The nanobody studied here covered a mixed surface on a polyketide cyclase/dehydrase from Sphingomonadales: a short helix, an adjoining acidic loop and several strands bearing charged side chains. All structures and effects described were computational, with each candidate judged from a predicted complex and none by assay.

The target sequence was: MKAETSFTINMAPIRVWSHLADFGAYAFWHPNYRFETDAMTPEQRIPLSYALYKGEYRIKAEATITASEKPDLFSWTVGIGGIAVLEETYRLESLASGTQVRHSIAFDGFFSRIIAVPFRRGLTQTLAIQDGAFVRFLKKEMHRAGGTNLNRHRRRARAARHTQKGANDG

The starting nanobody sequence was: EVQLQESGGGLVQAGGSLRLSCAASGSTISNKIMGWYRQAPGKQREVVAVITSSGKTYYVDSVKGRFTISRDNAKNTVYLQMNSLKPEDTAVYYCNVIFRGSSTPDEWGKGTLVTVSS

A model of the two together, with the target as the first chain:
């Protein structure tokens, strides 16, 4: 069983990918995941917790990175009790002025009939909530250097940006 | 299992500075995503700052530019430098592995109290 969402953002794929791989930042934007360590290698098992019911309950699990192909692909499986139950995937495609992001979650075909049935109704909505949170986070990161009024403050904003803070770092 | 000891809190006037320390024992924290949290009276514990194993940092907006999280892996210790303190920064401050979050009370230290007077 598979659910998929898609969105675009005016940010280069390498920058979008780097934010996805920064598991520390998930504490500030991701509604569900928190990871114990950064994702360094595909075989690394990473303890995680996942929030249910608006954060009232967190279940413990572990992730295994299945793809880390900068800047195009980032994916991991999630396991509970040593049993892989899902794979989460981000696919990034370059656009003329940004990135198209395809975000999917897939359950193992066998386990999709037994484990995933309670989650089926809300999967796409869950992905959409996560995507909305990520887009807000990315837009905030882009706006940090340029939080000034457009016309009257352009001269001051350019001077401030030469101190090398901003959405255009890369 | 990791044991965490917060220190460095105290009473300071608004505009002042404090440096908090979080000494870890029982396990190394060098490969872990670490965070500072705070809990004001009558409020939920909230994340304030995060540092990754590679040293990248993230902050809640209310402390950006004033607080700096850092780590010394040789001492198995995480720090929070707090500058330009405001009365609204008054809270008990805790460190932890970010993975655990605020919902597992058995895994938290005693914290260190920071009081900022106006």
């Amino acid at each position: 069983m598979k659910a998929e969402t898609s969105f675009t953002i005016n940010m280069a794929p390498i920058r979008v990918w780097s934010h996805l791989a920064d598991f520390g930042a998930y504490a500030f934007w991701h509604p569900n995941y928190r990871f114990e360590t950064d994702a360094m290698t595909p075989e690394q098992r990473i303890p995680l917790s996942y929030a249910l019911y608006k954060g009232e309950y967190r279940i413990k699990a572990e992730a295994t990175i299945t793809a880390s192909e900068k800047p195009d692909l980032f994916s991991w499986t999630v396991g509970i009790g040593g049993i892989a139950v899902l794979e989460e995937t981000y696919r990034l495609e370059s656009l003329a002025s940004g990135t198209q992001v395809r975000h999917s979650i897939a359950f193992d075909g066998f386990f999709s009939r037994i484990i995933a049935v309670p989650f089926r109704r809300g999967l796409t909505q869950t992905l959409a909530i996560q995507d909305g949170a990520f887009v807000r986070f990315l837009k905030k990161e882009m706006h940090r250097a340029g939080g000034t009024n457009l016309n009257r403050h352009r001269r001051r904003a350019r001077a401030a940006r030469h101190t090398q803070k901003g959405a255009n770092d890369g | 299992e990791v044991q965490l000891q917060e220190s460095g809190g105290g009473l300071v006037q608004a505009g002042g500075s404090l440096r908090l320390s979080c000494a870890a024992s029982g396990s190394t924290i060098s490969n872990k995503i670490m965070g500072w949290y705070r809990q004001a009276p009558g409020k939920q514990r909230e994340v304030v700052a995060v540092i990754t194993s590679s040293g990248k940092t993230y902050y809640v907006d209310s402390v950006k530019g004033r607080f700096t999280i850092s780590r010394d892996n040789a001492k198995n210790t995480v720090y929070l430098q707090m500058n330009s303190l405001k009365p609204e920064d008054t809270a008990v401050y805790y460190c932890n592995v970010i993975f655990r979050g605020s919902s597992t009370p058995d895994e938290w230290g005693k914290g260190t109290l920071v009081t900022v007077s106006s």

Residues were numbered sequentially along each chain, without an antibody numbering scheme. Each candidate was compared with its parent, the best design at that point. Substituted residues always belonged to the binder, and the partners named for them to the target.

The first candidate combined Lys32→Tyr in CDR1 with Tyr58→Ile and Tyr59→Thr in CDR2. Lys32 had formed a salt bridge with target Glu36, and Tyr59 had grazed Phe28. Tyr58 had hydrogen-bonded to Asp22 while lying against Gly24, Ala25 and Phe28 of the helix. Together, the substitutions severely compromised predicted affinity. No reliable pose emerged, perhaps because two polar anchors were removed at once.

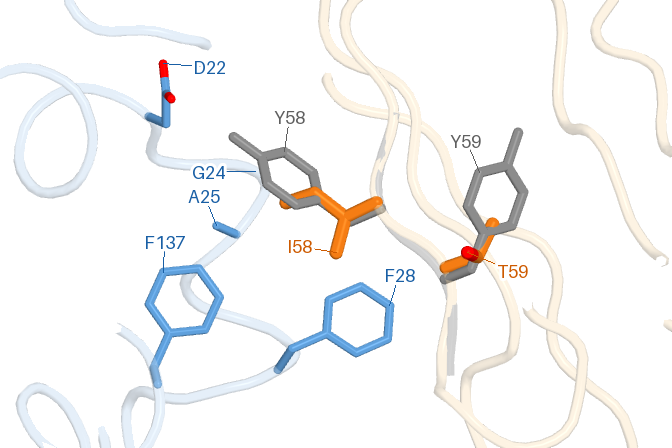
Tyr58→Ile and Tyr59→Thr are overlaid on the parent's pose near target Asp22 and Phe28, with old side chains gray, new ones orange and target residues blue. Here and below, any dashes link polar atoms that lie close in one sampled model; the text counts only contacts that most of the models share.

Next came Ile33→Asn, Val50→Thr and Thr52→Val. Ile33 had nestled against target Phe23, Gly24 and Glu36 to Asp38, sharing a backbone hydrogen bond with Glu36. Val50 had touched Gly24 and Phe28, and Thr52 had touched Asp38. The changes seemed to hurt modelled binding badly, and the placement became uncertain. Polar groups may have been poorly suited to the nonpolar helix face.

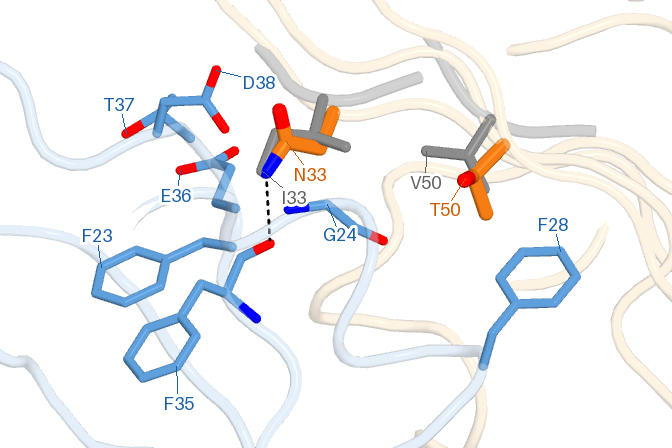
Ile33→Asn and Val50→Thr are shown near target Phe23, Gly24, Phe28 and Glu36.

In CDR3, Arg100→Tyr and Gly101→Glu replaced residues that had only brushed target Arg58 and Arg34, respectively. The predicted effect on binding was an improvement, and this candidate became the parent. Tyr100 found no consistent partner, whereas Glu101 formed a salt bridge with Arg34 and a backbone hydrogen bond to Arg58. Trading positive for negative charge probably suited these arginines.

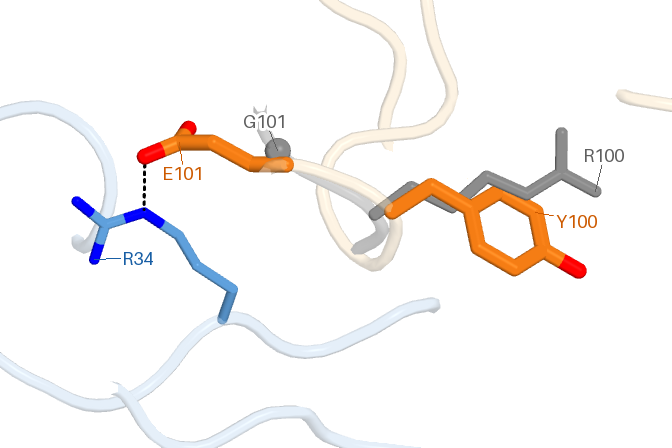
Gly101→Glu and Arg100→Tyr are shown with target Arg34.

Lys32→Tyr, Ile33→Pro and Phe99→Ile altered both CDR1 contacts with target Glu36, along with a CDR3 ring that had rested on Glu36, Pro47, Leu48, Ser49 and Lys60. The set was predicted to disfavor complex formation strongly. Ile99 kept a backbone bond to Ser49, but the salt bridge vanished and Pro33 touched only Glu36. Proline lacks an amide hydrogen, which could explain the lost backbone bond at position 33.

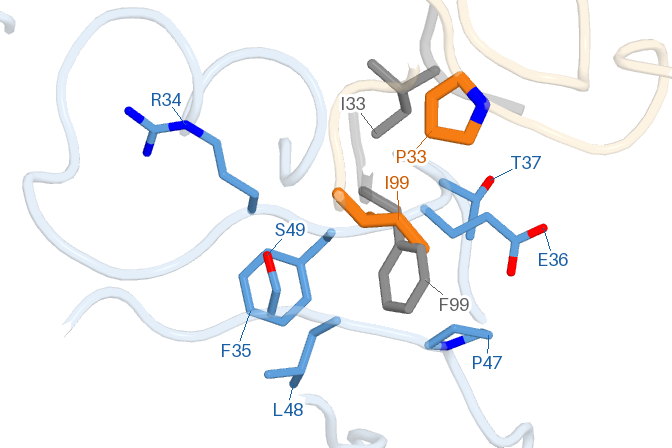
Phe99→Ile and Ile33→Pro are shown beside target Phe35, Glu36, Leu48 and Ser49.

Lys32→Arg, Thr52→Ser and Phe99→Gly revisited the Glu36 salt bridge, the Asp38 contact and the same ring. This variant was predicted to bind more strongly than the parent, and replaced it. Arg32 preserved the bridge, Ser52 barely reached Asp38, and binder Ile98 shifted from target Ala27 to Arg34. Gly99 retained the Ser49 backbone bond, suggesting that the ring was dispensable, although the contacts did not clearly explain the gain.

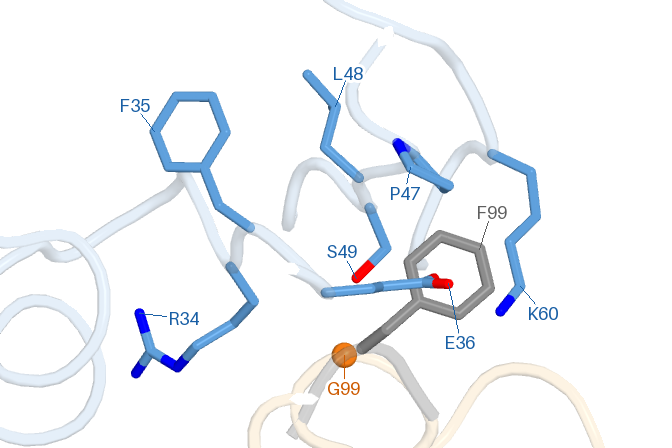
Phe99→Gly is shown with target Glu36, Pro47, Leu48, Ser49 and Lys60.

The following candidate carried Val50→Ile at the helix contact, Gly99→Phe at the Ser49 bond and Glu101→Thr at the Arg34 salt bridge. Introduced into the binder, these gave a much lower predicted affinity and no dependable pose. Phenylalanine had been accommodated at position 99 earlier, so crowding at position 50 or the lost charge pair seemed more plausible causes.

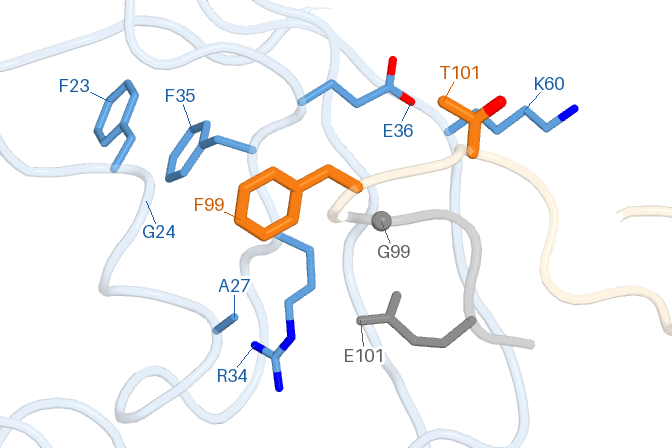
Gly99→Phe and Glu101→Thr are shown near target Arg34, Glu36 and Lys60.

Ile33→Gly and Tyr58→Trp changed the two residues that had packed on either side of target Gly24. The pair appeared very damaging to modelled binding, leaving the complex ill-defined. Glycine would have left a cavity, while tryptophan may have been unable to reproduce the tyrosine's bond to Asp22.

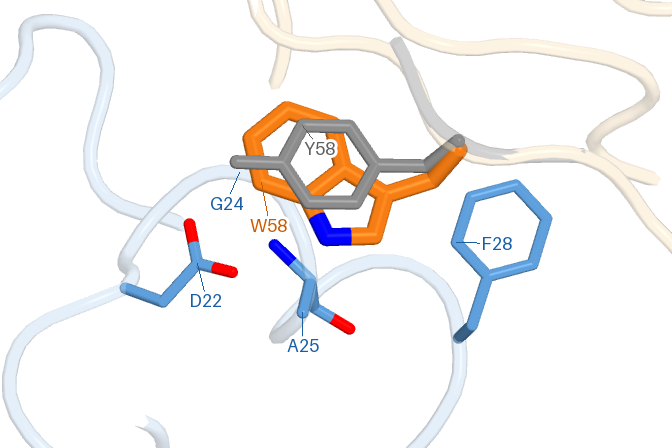
Tyr58→Trp is superimposed on the parent's pose beside target Asp22, Gly24, Ala25 and Phe28.

Tyr58→Leu and Tyr59→Met replaced the ring spanning target Asp22 and the helix, and its neighbor at the edge of Phe28. The effect on computed binding was a large reduction. Leu58 still touched Ala25 and Phe28 but lost Asp22 and Gly24, while Met59 remained peripheral. Despite new contacts elsewhere, nonpolar packing alone apparently could not replace Tyr58.

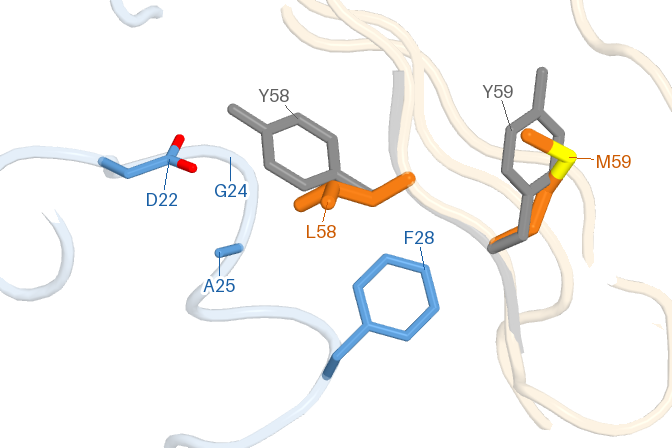
Tyr58→Leu and Tyr59→Met are shown against target Asp22, Gly24, Ala25 and Phe28.

Ile33→Arg, Tyr58→Phe and Gly99→Tyr involved the packing near target Phe23, the Asp22 hydrogen bond and the backbone contact with Ser49. In the prediction, they heavily disfavored complex formation, and no pose could be trusted. Phenylalanine lacked the hydroxyl for Asp22, but a bulky charge at position 33 could have been equally disruptive.

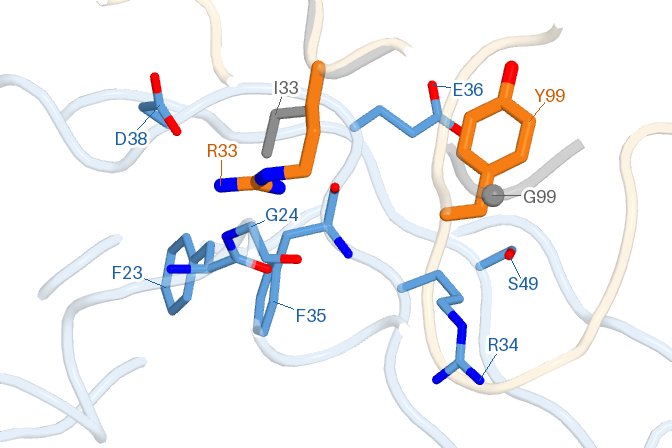
Ile33→Arg and Gly99→Tyr are overlaid on the parent's pose near target Phe23, Glu36 and Ser49.

Asn31→Gly, Lys56→Arg and Glu107→Met were then combined. Asn31 had lightly touched target Glu36 and Thr37, Lys56 had packed and paired with Asp22, and Glu107 had no stable partner in this parent. The variant was expected to bind far less strongly. Arg56 kept the salt bridge without the packing, and binder Arg32 lost its bridge to Glu36, possibly because the adjacent glycine loosened CDR1.

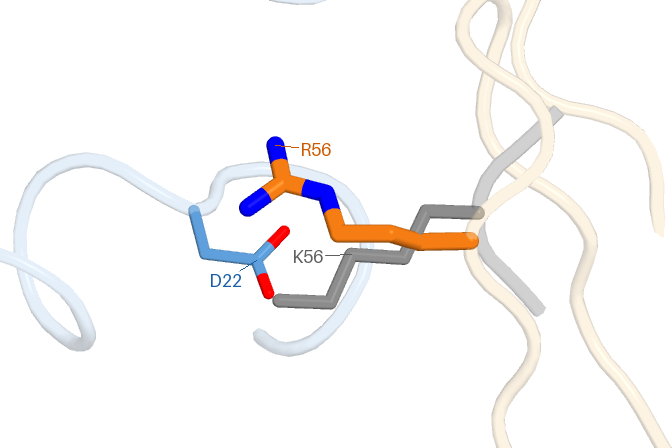
Lys56→Arg is shown with target Asp22.

Tyr100→Asp and Ser102→Leu altered a ring that had by then settled on target Glu36 and a serine that skimmed Gly55 and Arg58. The resulting predicted affinity was compromised. Asp100 paired with Lys60 but sat close to Glu36, and Leu102 made little contact. Repulsion and lost packing probably outweighed the new salt bridge.

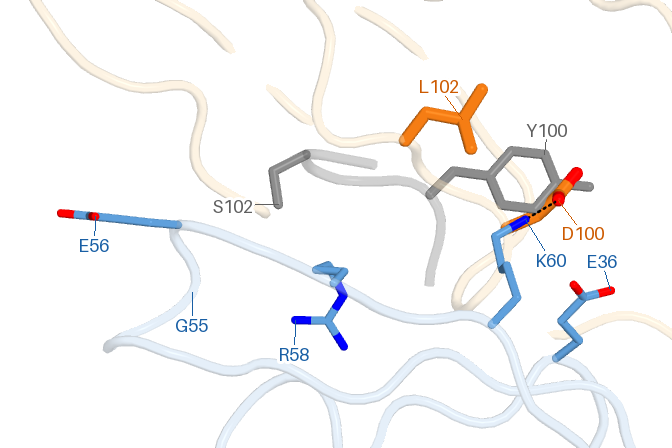
Tyr100→Asp and Ser102→Leu are shown among target Glu36, Arg58 and Lys60.

Ile33→Ala, Glu101→Arg and Ser102→Asp changed the packing near target Phe23, the Arg34 salt bridge and the marginal serine. These changes seemed to hurt considerably in the model. Asp102 took over the bridge and Arg101 found no lasting partner. Ala33 kept its backbone bond but none of its packing, suggesting that the side chain itself mattered.

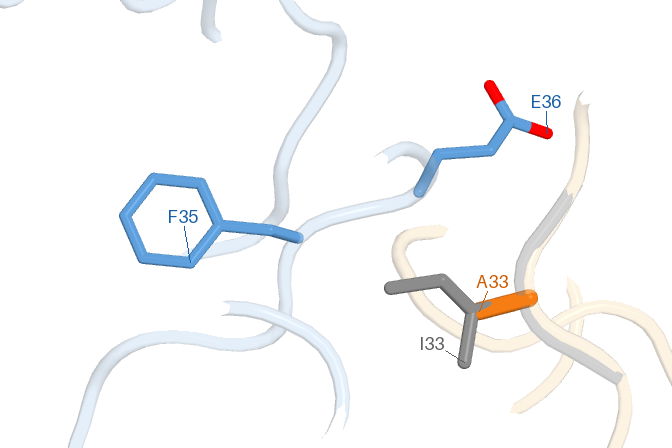
Ile33→Ala is shown beside target Phe35 and Glu36, with the parent laid onto the new pose.

Ser53→His, Ser54→Asp and Glu101→Ile followed. Ser53 had hydrogen-bonded to target Asp38, Ser54 had scarcely touched it, and Glu101 had paired with Arg34. Predicted binding improved, and all three were carried forward. His53 kept the hydrogen bonds and added packing on Asp38 and Ala39, while Ile101 lay against Ser49, Arg58, Ile59 and Lys60. The added packing presumably offset both the lost salt bridge and the proximity of Asp54 to the like-charged Asp38.

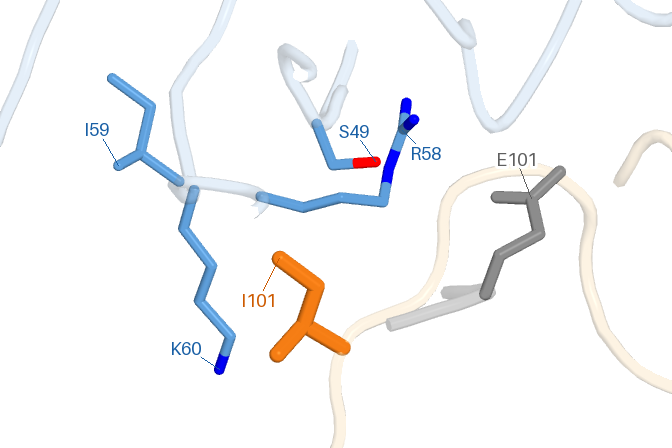
Glu101→Ile is shown with target Ser49, Arg58, Ile59 and Lys60, the parent being laid onto the new pose.

Ile33→Pro, His53→Ser and Ile101→Gly acted on residues packed against target Phe23, the acidic loop and the strands, respectively. They were computed to disfavor the complex greatly, with no credible pose. Ser53 and Gly101 had both been tolerated in the starting design, which pointed toward proline, though packing was probably lost in all three loops.

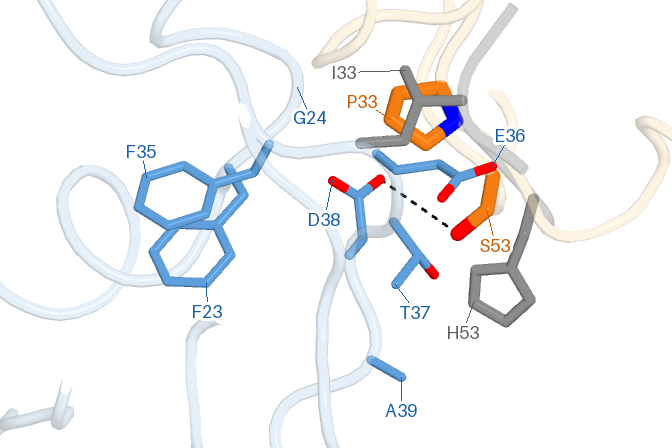
Ile33→Pro and His53→Ser are shown near target Phe23, Glu36, Asp38 and Ala39.

Ile33→Leu and His53→Ser, at two of the same contacts, were joined by Ile98→Asp, where isoleucine had leaned on target Arg34. This variant was predicted to bind much more weakly than the parent, and its position was unresolved. Leucine's different branching may have fitted poorly, or Asp98 may have been costly to bury.

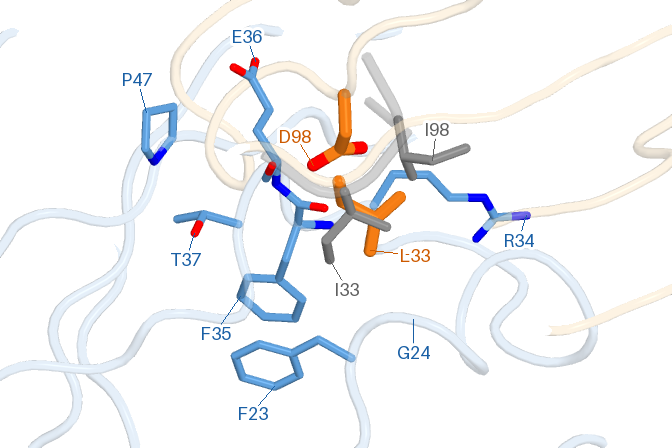
Ile33→Leu and Ile98→Asp are superimposed on the parent's pose near target Phe23, Arg34 and Glu36.

Val50→Thr, Tyr59→Arg and Val97→Phe replaced a contact with target Gly24 and Phe28, a glancing one with Phe28, and a CDR3 contact with Glu36. Modelled affinity was sharply reduced. Thr50 hydrogen-bonded to the Gly24 backbone and Arg59 stayed marginal, but Phe97 had no steady partner, and binder Gly99 and Ile101 both lost Ser49. The larger ring may have displaced CDR3.

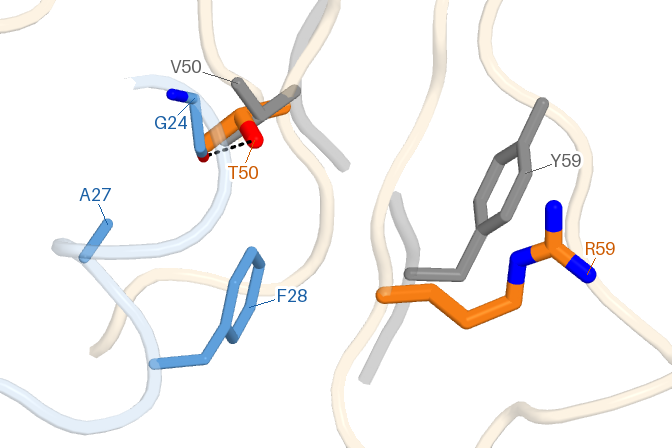
Val50→Thr and Tyr59→Arg are shown beside target Gly24, Ala27 and Phe28.

Arg32→Leu, Tyr58→Leu and Tyr59→Ala altered the Glu36 salt bridge, the contacts with Asp22 and the helix, and the light touch on Phe28. The changes appeared highly detrimental to predicted binding and yielded no convincing pose. As in the first candidate, two acidic target residues would have lost polar partners.

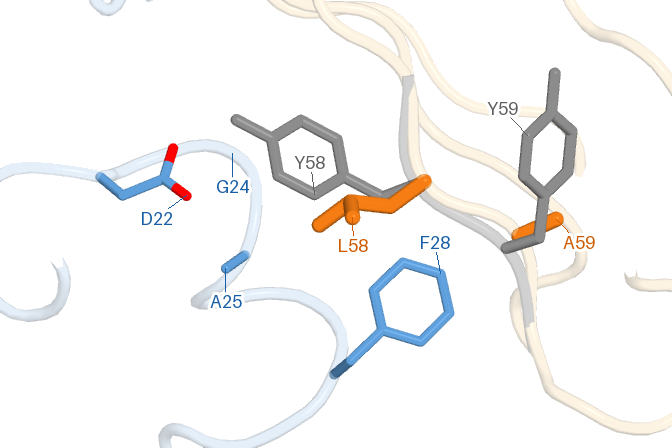
Tyr58→Leu and Tyr59→Ala are overlaid on the parent's pose near target Asp22, Gly24, Ala25 and Phe28.

The best design therefore carried Lys32→Arg, Thr52→Ser, Ser53→His, Ser54→Asp, Phe99→Gly, Arg100→Tyr and Gly101→Ile. It had a confidently modelled interface and was predicted to bind far better than the starting nanobody.

Its sequence was: EVQLQESGGGLVQAGGSLRLSCAASGSTISNRIMGWYRQAPGKQREVVAVISHDGKTYYVDSVKGRFTISRDNAKNTVYLQMNSLKPEDTAVYYCNVIGYISSTPDEWGKGTLVTVSS

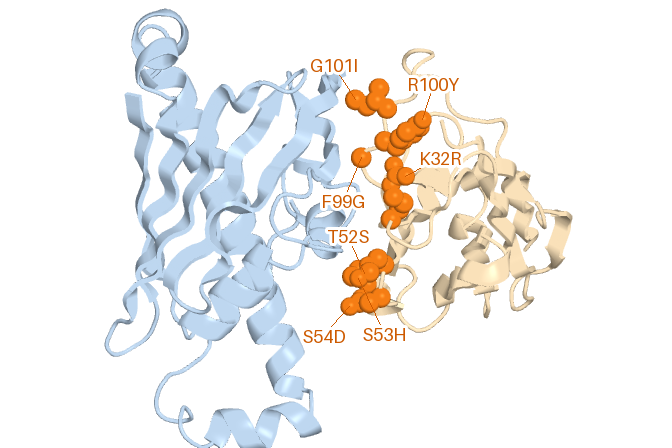
The final complex is shown with the target pale blue, the binder pale orange and the side chains differing from the start as orange spheres.

Because substitutions always came in groups, individual preferences remained inferences. The predictions favored a binder with Ile33 packed between the target's helix and acidic loop, Val50 on the helix, and Tyr58 both covering the helix and hydrogen-bonding to Asp22. Every candidate altering any of these fared much worse. They also favored positive side chains at binder positions 32 and 56, facing target Glu36 and Asp22, and a hydrogen-bonding residue such as histidine at 53, facing Asp38. In CDR3, the preferred arrangement was a backbone bond from position 99 to target Ser49, which needed no side chain, with Tyr100 on Glu36 and Ile101 across the strands. The features to avoid were an acid at position 100, bulk at 97, and any loss of the packing at 33 or the polar anchors to Asp22 and Glu36.